The target is a bacterial protein containing a gamma-butyrobetaine hydroxylase-like N-terminal domain, and this sequence may cover just one domain of it: MAGLNPQTPVPTELKLHRKSGVLSVTFNDGKAFNFPCEFLRVYSPSAEVRGHEPGQEILQTGKKNVTITHIEPIGRYAVRLDFSDGHNTGLYSWDLLYDYGLNQETMWQDYLQRLQAASGSRETG

The site consists mostly of β-strands, with neighboring loops and a tryptophan from a helix. The binder is a nanobody that reaches it mainly through two loops, CDR2 and CDR3.

Starting nanobody: EVQLVESGGGLVKPGGSLRLSCAASGFTVSDRAMAWFRQAPGKEREFVSAIWTSGIRIYADSVKGRFTISRDNAKNSLYLQMNSLRAEDTAVYYCAAAEGDTGGTGPGGYVVWGQGTLVTVSS

The two are predicted to dock like this:
């Protein structure tokens, strides 16, 4: 399998919950993760968010009400998520989504700390 | 010639069930990503569900665990089992096939479309 090792979990089901702003992903190892769309948006793997070099991450603010409007396949091992704020440049591989699922709480707390340190807000405005 | 023909639509009361069928000809249903879309009067065509050749299934929020996509390779057909139907599910339902192994939630990328089957949910 190009881009994956044999032990990488793969999804069996994706459910988009537009009203609650959640993407649910079930993997073939029995794990299921519920990702808030805001979480996926502020941790988008795109260069717009991560920057072009390590340490150049760009803090995302005002994304509390962002939803996913479309899911588009990119190859066989990733999806592009189109967000309601027009962001559509992040490619989410299966291994990235699995890693995000395992580390979601820690990553969310880190985001909130960075937001507070920059006097940023989750609210639009 | 590549064709998709939907059937199984009809009038049903809220809370009822229907099973939509989509017979494929000119290609093998397991060789392409397949999807269901629907279009209610005065609205744009809306994604319902897809199944990729890998077996990955994708569902729209509006179906909330009430609909199940499946395929039967022996009958070369795609199905949509619709349970707990509501008035908002009233629409023409379309079967679609992508060119390749995967398909997104937008109608772009689906190159074969059926003519649709009407589902009416009304008391």
């Amino acid at each position: 399998m190009a881009g994956l090792n044999p032990q990488t979990p793969v999804p069996t089901e994706l459910k988009l919950h537009r009203k609650s702003g959640v993407l649910s992903v079930t993997f073939n190892d029995g794990k299921a993760f519920n990702f808030p769309c805001e979480f996926l948006r502020v941790y988008s793997p795109s260069a717009e968010v991560r920057g072009h070099e390590p340490g150049q991450e760009i803090l995302q603010t005002g994304k509390k009400n962002v939803t996913i409007t479309h899911i588009e396949p990119i190859g066989r091992y990733a999806v592009r998520l189109d967000f309601s704020d027009g962001h559509n440049t992040g490619l989410y591989s299966w291994d990235l989504l699995y890693d995000y699922g395992l580390n979601q709480e820690t990553m969310w707390q880190d985001y909130l700390q960075r937001l507070q340190a920059a006097s940023g807000s989750r609210e639009t405005g | 010639e590549v064709q998709l023909v939907e059937s199984g639509g009809g009038l049903v009361k809220p809370g009822g069930s229907l099973r939509l069928s989509c017979a494929a000809s000119g290609f093998t249903v397991s060789d392409r990503a397949m999807a269901w879309f629907r279009q209610a009067p005065g609205k744009e065509r809306e994604f319902v569900s897809a199944i990729w050749t890998s077996g990955i299934r994708i569902y729209a929020d509006s179906v909330k665990g009430r609909f199940t996509i499946s395929r039967d390779n022996a009958k070369n057909s795609l199905y949509l089992q619709m349970n707990s139907l509501r008035a908002e599910d009233t629409a023409v339902y379309y079967c679609a096939a992508a060119e390749g192994d995967t398909g997104g939630t937008g109608p772009g990328g689906y190159v074969v479309w059926g003519q649709g089957t009407l589902v009416t949910v009304s008391s």

All structures and binding outcomes here are computer predictions, not measurements. Residues are numbered sequentially along each chain, not by an antibody scheme. Each mutant is built on and compared with the baseline, the best design so far.

## Mutant 1: G55S, R57D, D101Y

Q: The binder's Arg57 forms backbone hydrogen bonds with target Thr12 and Leu14, while Gly55 grazes target Thr12 and Asp101 grazes target Arg76. Do G55S, R57D and D101Y make the binder less effective?

A: Yes, it is predicted to be far less effective. No reliable bound structure emerges, and the three effects cannot be separated.

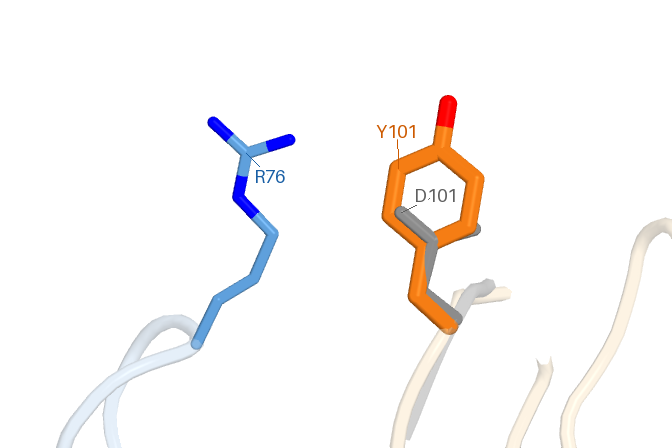
D101Y beside target Arg76, overlaid on the baseline pose, with the old side chain gray, the new one orange and the target blue. Here and below, any dashes link polar atoms that lie close in one sampled model; the text follows the consensus of the predictions, so the two can differ.

## Mutant 2: I56Y, G103L, G104R

Q: Binder Ile56 rests against target Pro11 and Trp94. Gly103 brushes target Pro73, and Gly104 skims target Ile71, Glu72 and Pro73. I56Y, G103L and G104R would impair recognition. True?

A: True, predicted recognition is severely impaired, with no dependable placement on the target. All three mutations add bulk, so crowding is plausible.

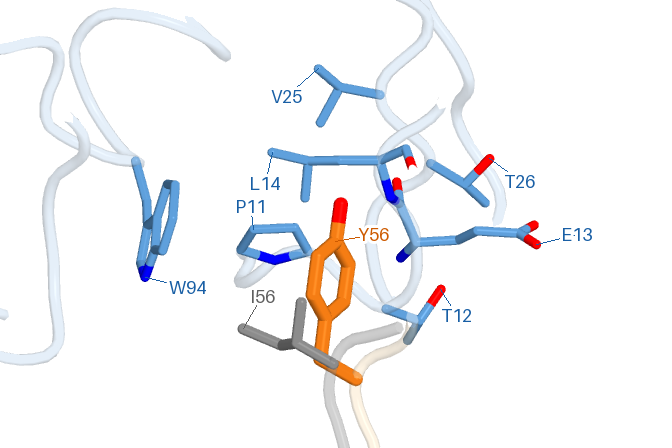
I56Y overlaid on the baseline pose, near target residues including Pro11 and Trp94.

## Mutant 3: I56L, I58F, G103Y

Q: Binder Ile56 contacts target Pro11 and Trp94, Ile58 meets target Leu14, and Gly103 grazes target Pro73. How would I56L, I58F and G103Y change the interaction?

A: They are predicted to weaken it greatly, leaving no convincing complex. Both isoleucine replacements remain hydrophobic, so shape or size at any of the three positions may be responsible.

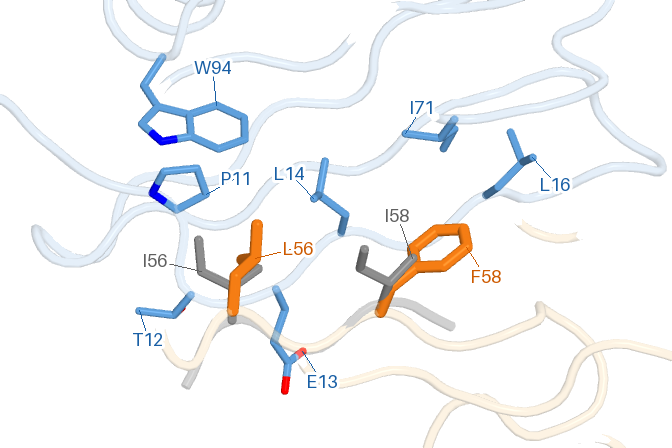
I56L and I58F among target residues including Pro11, Leu14 and Trp94.

## Mutant 4: I56S, D101Y, G106T

Q: Binder Ile56 lies against target Pro11 and Trp94. Asp101 just reaches target Arg76, and Gly106 skims target His70 and Glu72. Do I56S, D101Y and G106T strengthen binding?

A: No, computed binding gets much weaker, and the binder's position is uncertain. Losing isoleucine's hydrophobic surface may contribute, but that change is not isolated.

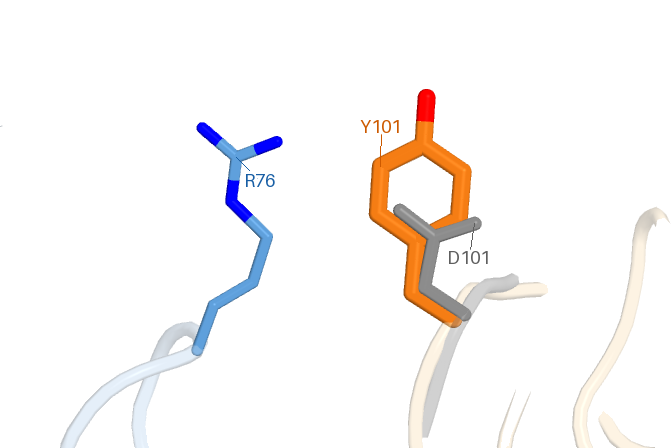
D101Y overlaid on the baseline pose beside target Arg76.

## Mutant 5: G103F

Q: Binder Gly103 makes only glancing contact with target Pro73. Does the G103F mutant hold on as well as before?

A: No, it is predicted to hold on far less well, and no trustworthy complex emerges. Glycine may fit a tight space or allow a backbone bend that phenylalanine resists.

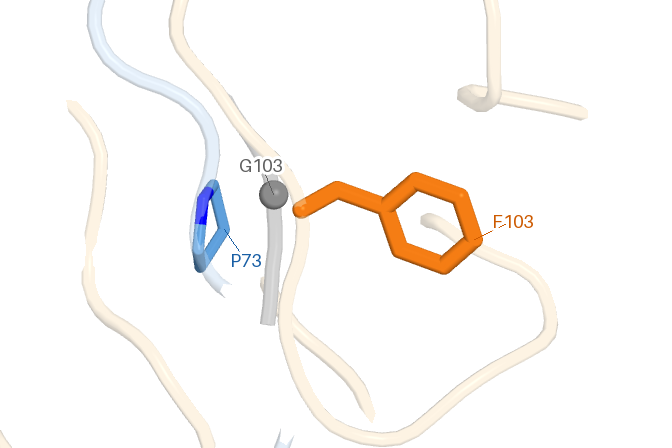
G103F beside target Pro73.

## Mutant 6: W52V

Q: Binder Trp52 nestles against target Pro73 and Trp94. Is W52V worth making?

A: Probably not, as binding is predicted to fall. Valine keeps the contact with target Pro73 but loses Trp94. Binder Ile58 picks up target Ile71 and Pro73, apparently too little to replace a broad aromatic ring.

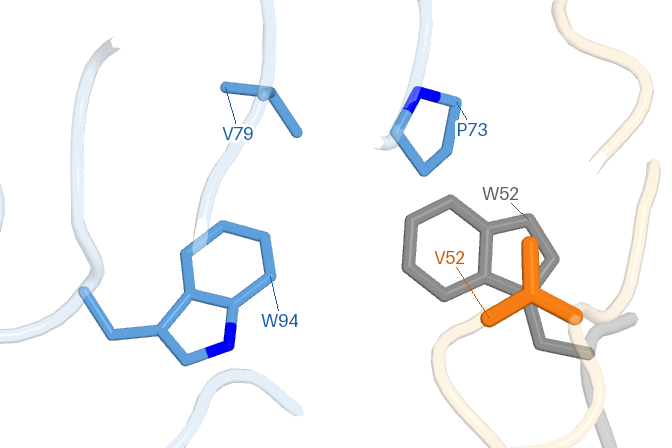
W52V with target Pro73, Val79 and Trp94.

## Mutant 7: Y59V

Q: Binder Tyr59 lies across target Glu13 and Lys15, and its backbone pairs with target Leu14 and Leu16. Does Y59V render the binder less effective?

A: No, it is predicted to be more effective, and this becomes the baseline. Valine keeps the backbone bonds and the Glu13 contact. Binder Arg57 gains packing with target Glu13, Ile58 with target Ile71, and Thr105 hydrogen-bonds to target His70. Valine's preference for β-strands may steady the pairing.

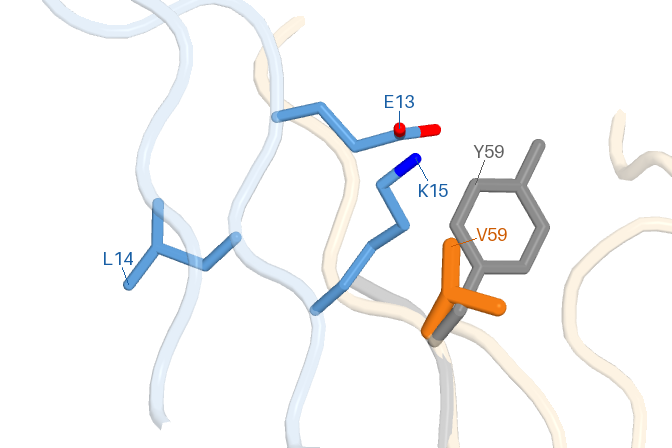
Y59V with target Glu13, Leu14 and Lys15.

## Mutant 8: G108S

Q: Binder Gly108 has no lasting contact with the target. G108S would impair recognition. True?

A: Not true, predicted recognition stays about steady. Serine also sits clear of the target, although binder Asp61 loses a hydrogen bond to target His17. The mutation is not kept.

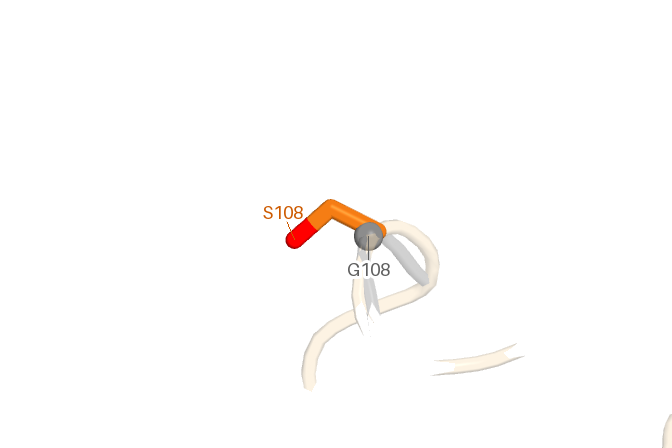
G108S, with no target residue close enough to draw.

## Mutant 9: I58V, V59Y, G106R

Q: Binder Ile58 touches target Ile71, Val59 touches target Glu13 along the paired strand, and Gly106's backbone hydrogen-bonds to target Glu72. How would I58V, V59Y and G106R change the interaction?

A: They are predicted to strengthen it, and all three enter the baseline. Val58 meets target Leu14, and Tyr59 regains target Lys15. Arg106 lies against target His70 and forms salt bridges with target Glu72 and Asp82, despite the like charge of target Arg80 nearby.

Some contacts lapse, including binder Ile56 with target Trp94. Charge pairing could explain the gain, but no single mutation can claim it.

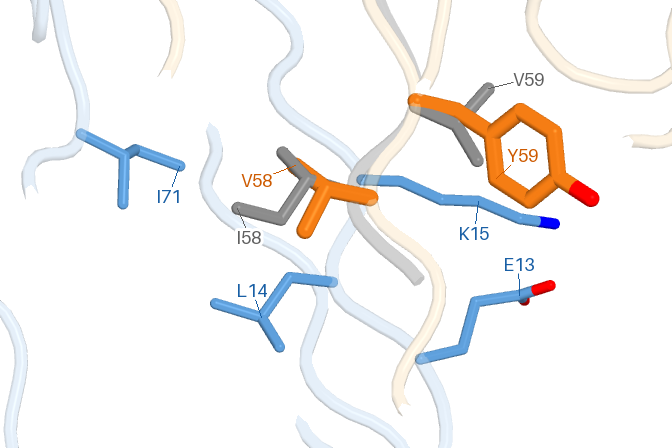
V59Y and I58V with target Glu13, Leu14, Lys15 and Ile71.

## Mutant 10: D101S

Q: In this baseline, binder Asp101 forms a salt bridge with target Arg76. Does D101S strengthen binding?

A: No, modelled binding gets weaker. Neutral serine finds no stable partner, suggesting that the charge pair matters.

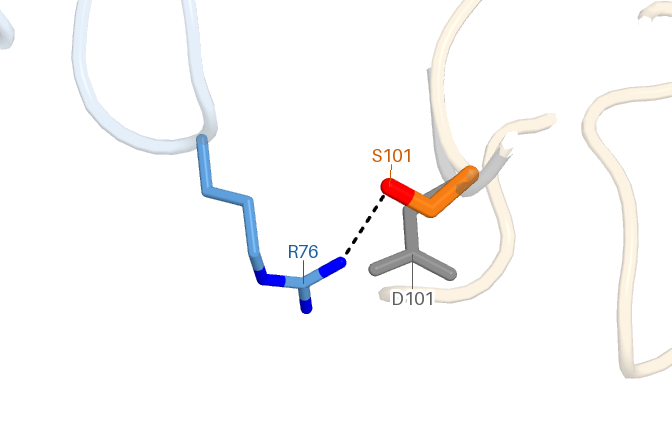
D101S beside target Arg76.

## Mutant 11: R57Y, Y59N, T105S

Q: Along the paired strand, binder Arg57 forms a salt bridge with target Glu13, and Tyr59 covers target Glu13 and Lys15. Binder Thr105 hydrogen-bonds to target His70 and Ile71. With R57Y, Y59N and T105S, does the binder hold on as well?

A: No, its predicted hold is weaker. The backbone bonds survive, Tyr57 and Asn59 contact target Glu13, and Ser105 trades target His70 for Glu72. However, the Glu13 salt bridge disappears, as does the one between binder Arg106 and target Glu72. Those losses may outweigh the new contacts.

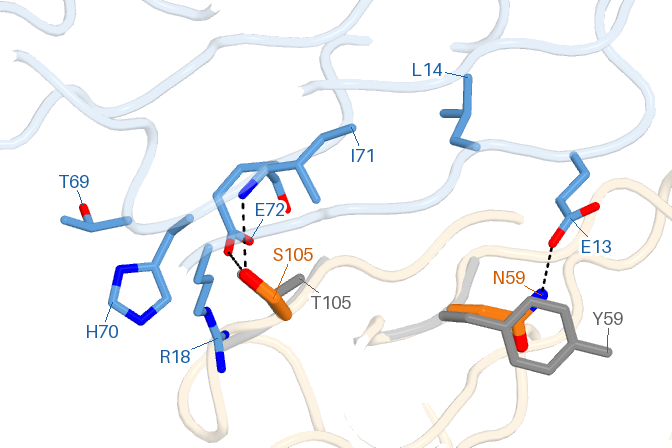
Y59N and T105S with target residues including Glu13, His70, Ile71 and Glu72.

## Mutant 12: G103I

Q: Binder Gly103 still only brushes target Pro73. Is G103I worth it?

A: Probably not, since binding is predicted to fall sharply. Isoleucine merely grazes target Glu72 and Pro73. Some contacts appear elsewhere, but binder Trp52, Val58 and Thr102 lose target Trp94, Leu14 and Pro73, respectively. Together with G103F, this suggests the loop cannot take bulk here without shifting the interface.

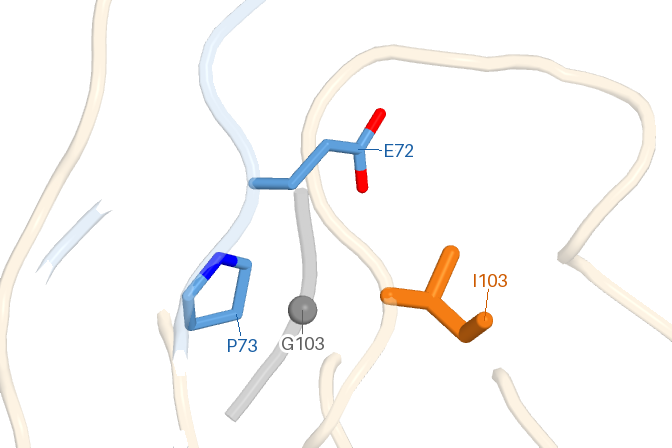
G103I with target Glu72 and Pro73.

## Mutant 13: G104Y

Q: Binder Gly104 passes lightly over target Ile71, Glu72 and Pro73. Does G104Y make the binder less effective?

A: Yes, far less effective in the prediction. Tyrosine packs against and hydrogen-bonds to target Glu72, and binder Trp52 shifts from target Trp94 to Ile71 and Val79. Binder Asp101 loses its salt bridge, and Thr102 leaves target Pro73. Making room for the ring probably displaces CDR3.

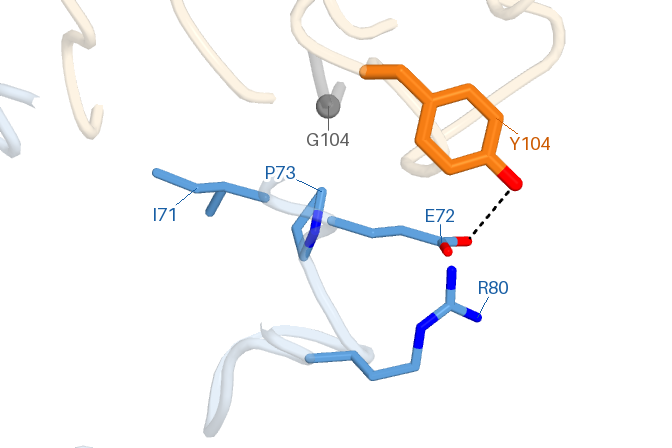
G104Y with target Ile71, Glu72, Pro73 and Arg80.

## Mutant 14: I56T, Y59D, R106F

Q: Binder Ile56 touches target Pro11, Tyr59 covers target Glu13 and Lys15, and Arg106 pairs with target Glu72 and Asp82. I56T, Y59D and R106F would impair recognition. True?

A: True, computed recognition drops steeply, with no credible bound arrangement. Phenylalanine cannot form salt bridges, and aspartate may repel target Glu13, but each mutation's share is unknown.

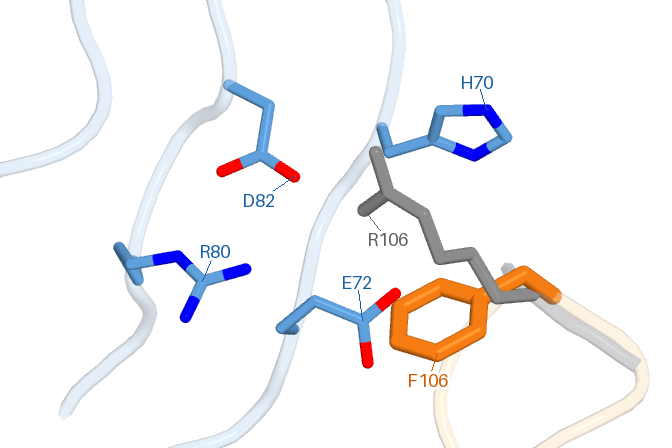
R106F overlaid on the baseline pose with target His70, Glu72, Arg80 and Asp82.

## Mutant 15: T102Y

Q: Binder Thr102 leans on target Pro73. How would T102Y change the interaction?

A: Little change is predicted. Tyrosine keeps target Pro73 and also reaches Arg76, so there seems to be room, but the added contact brings no clear benefit. The baseline keeps threonine.

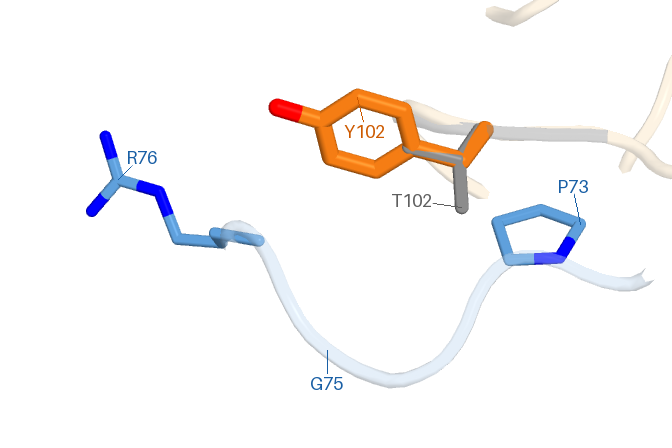
T102Y with target Pro73, Gly75 and Arg76.

## Mutant 16: Y59V

Q: Binder Tyr59, back since mutant 9, contacts target Glu13 and Lys15 and pairs with the backbone of target Leu14 and Leu16. Does Y59V strengthen binding here?

A: Yes, predicted binding strengthens, giving a new baseline. Valine preserves those contacts. Binder Thr105 gains packing with target Ile71, while Val58 loses target Leu14. Valine outranks tyrosine in both backgrounds, consistent with its strand preference.

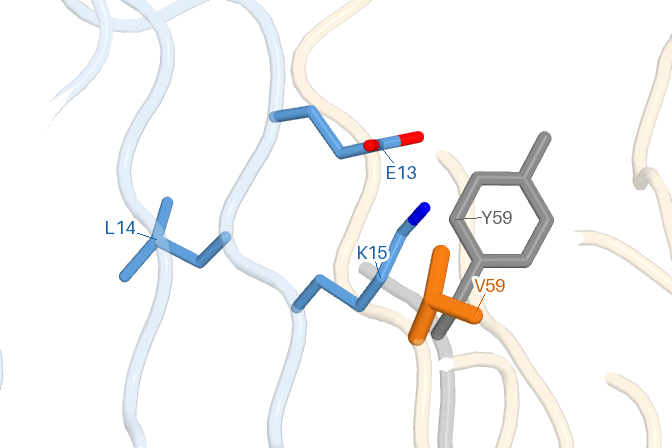
Y59V beside target Glu13, Leu14 and Lys15.

## Mutant 17: G108S

Q: Binder Gly108 still has no persistent target contact. Does the G108S mutant hold on as well as this baseline?

A: Yes, about as well, by prediction. Serine stays out of the interface, and a new contact between binder Asp61 and target Leu16 makes no evident difference. The baseline stands.

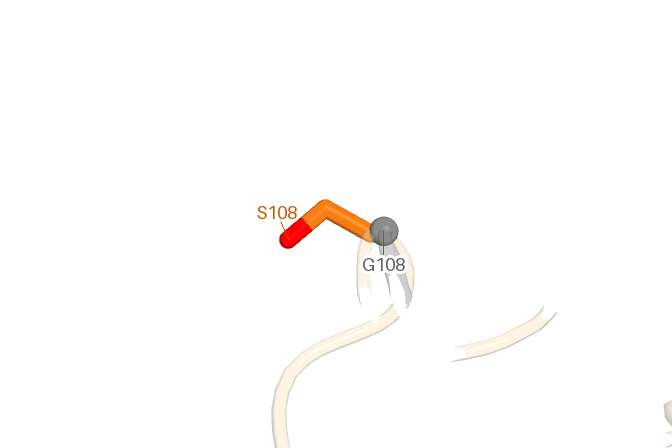
G108S, with no target residue near enough to show.

## What the predictions favor

The best design is mutant 16, which differs from the start by I58V, Y59V and G106R and is predicted to bind far better.

Final nanobody: EVQLVESGGGLVKPGGSLRLSCAASGFTVSDRAMAWFRQAPGKEREFVSAIWTSGIRVVADSVKGRFTISRDNAKNSLYLQMNSLRAEDTAVYYCAAAEGDTGGTRPGGYVVWGQGTLVTVSS

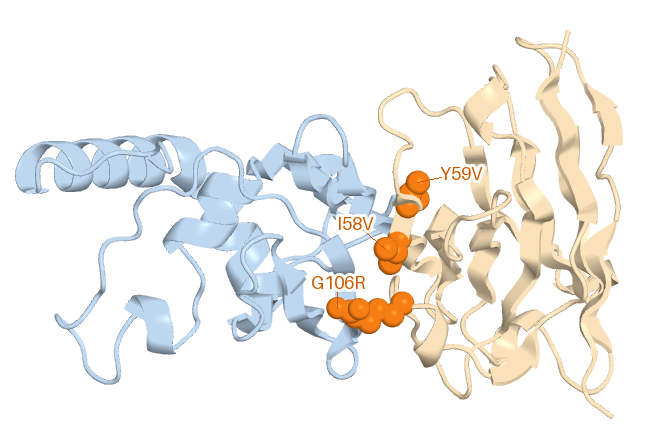
The final complex, with the target pale blue, the binder pale orange and side chains that differ from the start as orange spheres.

In and just beyond CDR2, the predictions favor backbone pairing of binder Arg57, Val59 and Asp61 with target Thr12, Leu14 and Leu16. Valine is preferred to tyrosine at binder position 59, and Arg57 adds a salt bridge to target Glu13. Binder position 52 does better with tryptophan, which spans target Pro73 and Trp94, than with valine.

In CDR3, they favor complementary charges: Asp101 facing target Arg76, and Arg106, whose salt bridge in the final design is with target Asp82. The arginine's benefit is never separated from that of I58V. Binder Thr105 supplies hydrogen bonds to target His70 and Ile71, while binder position 102 accepts threonine or tyrosine, and 108 glycine or serine.

The predictions argue against shrinking binder Trp52, neutralizing Asp101 and, above all, putting bulky side chains at Gly103 or Gly104. These binder glycines make little contact themselves, yet they appear to let their neighbors sit properly on the target.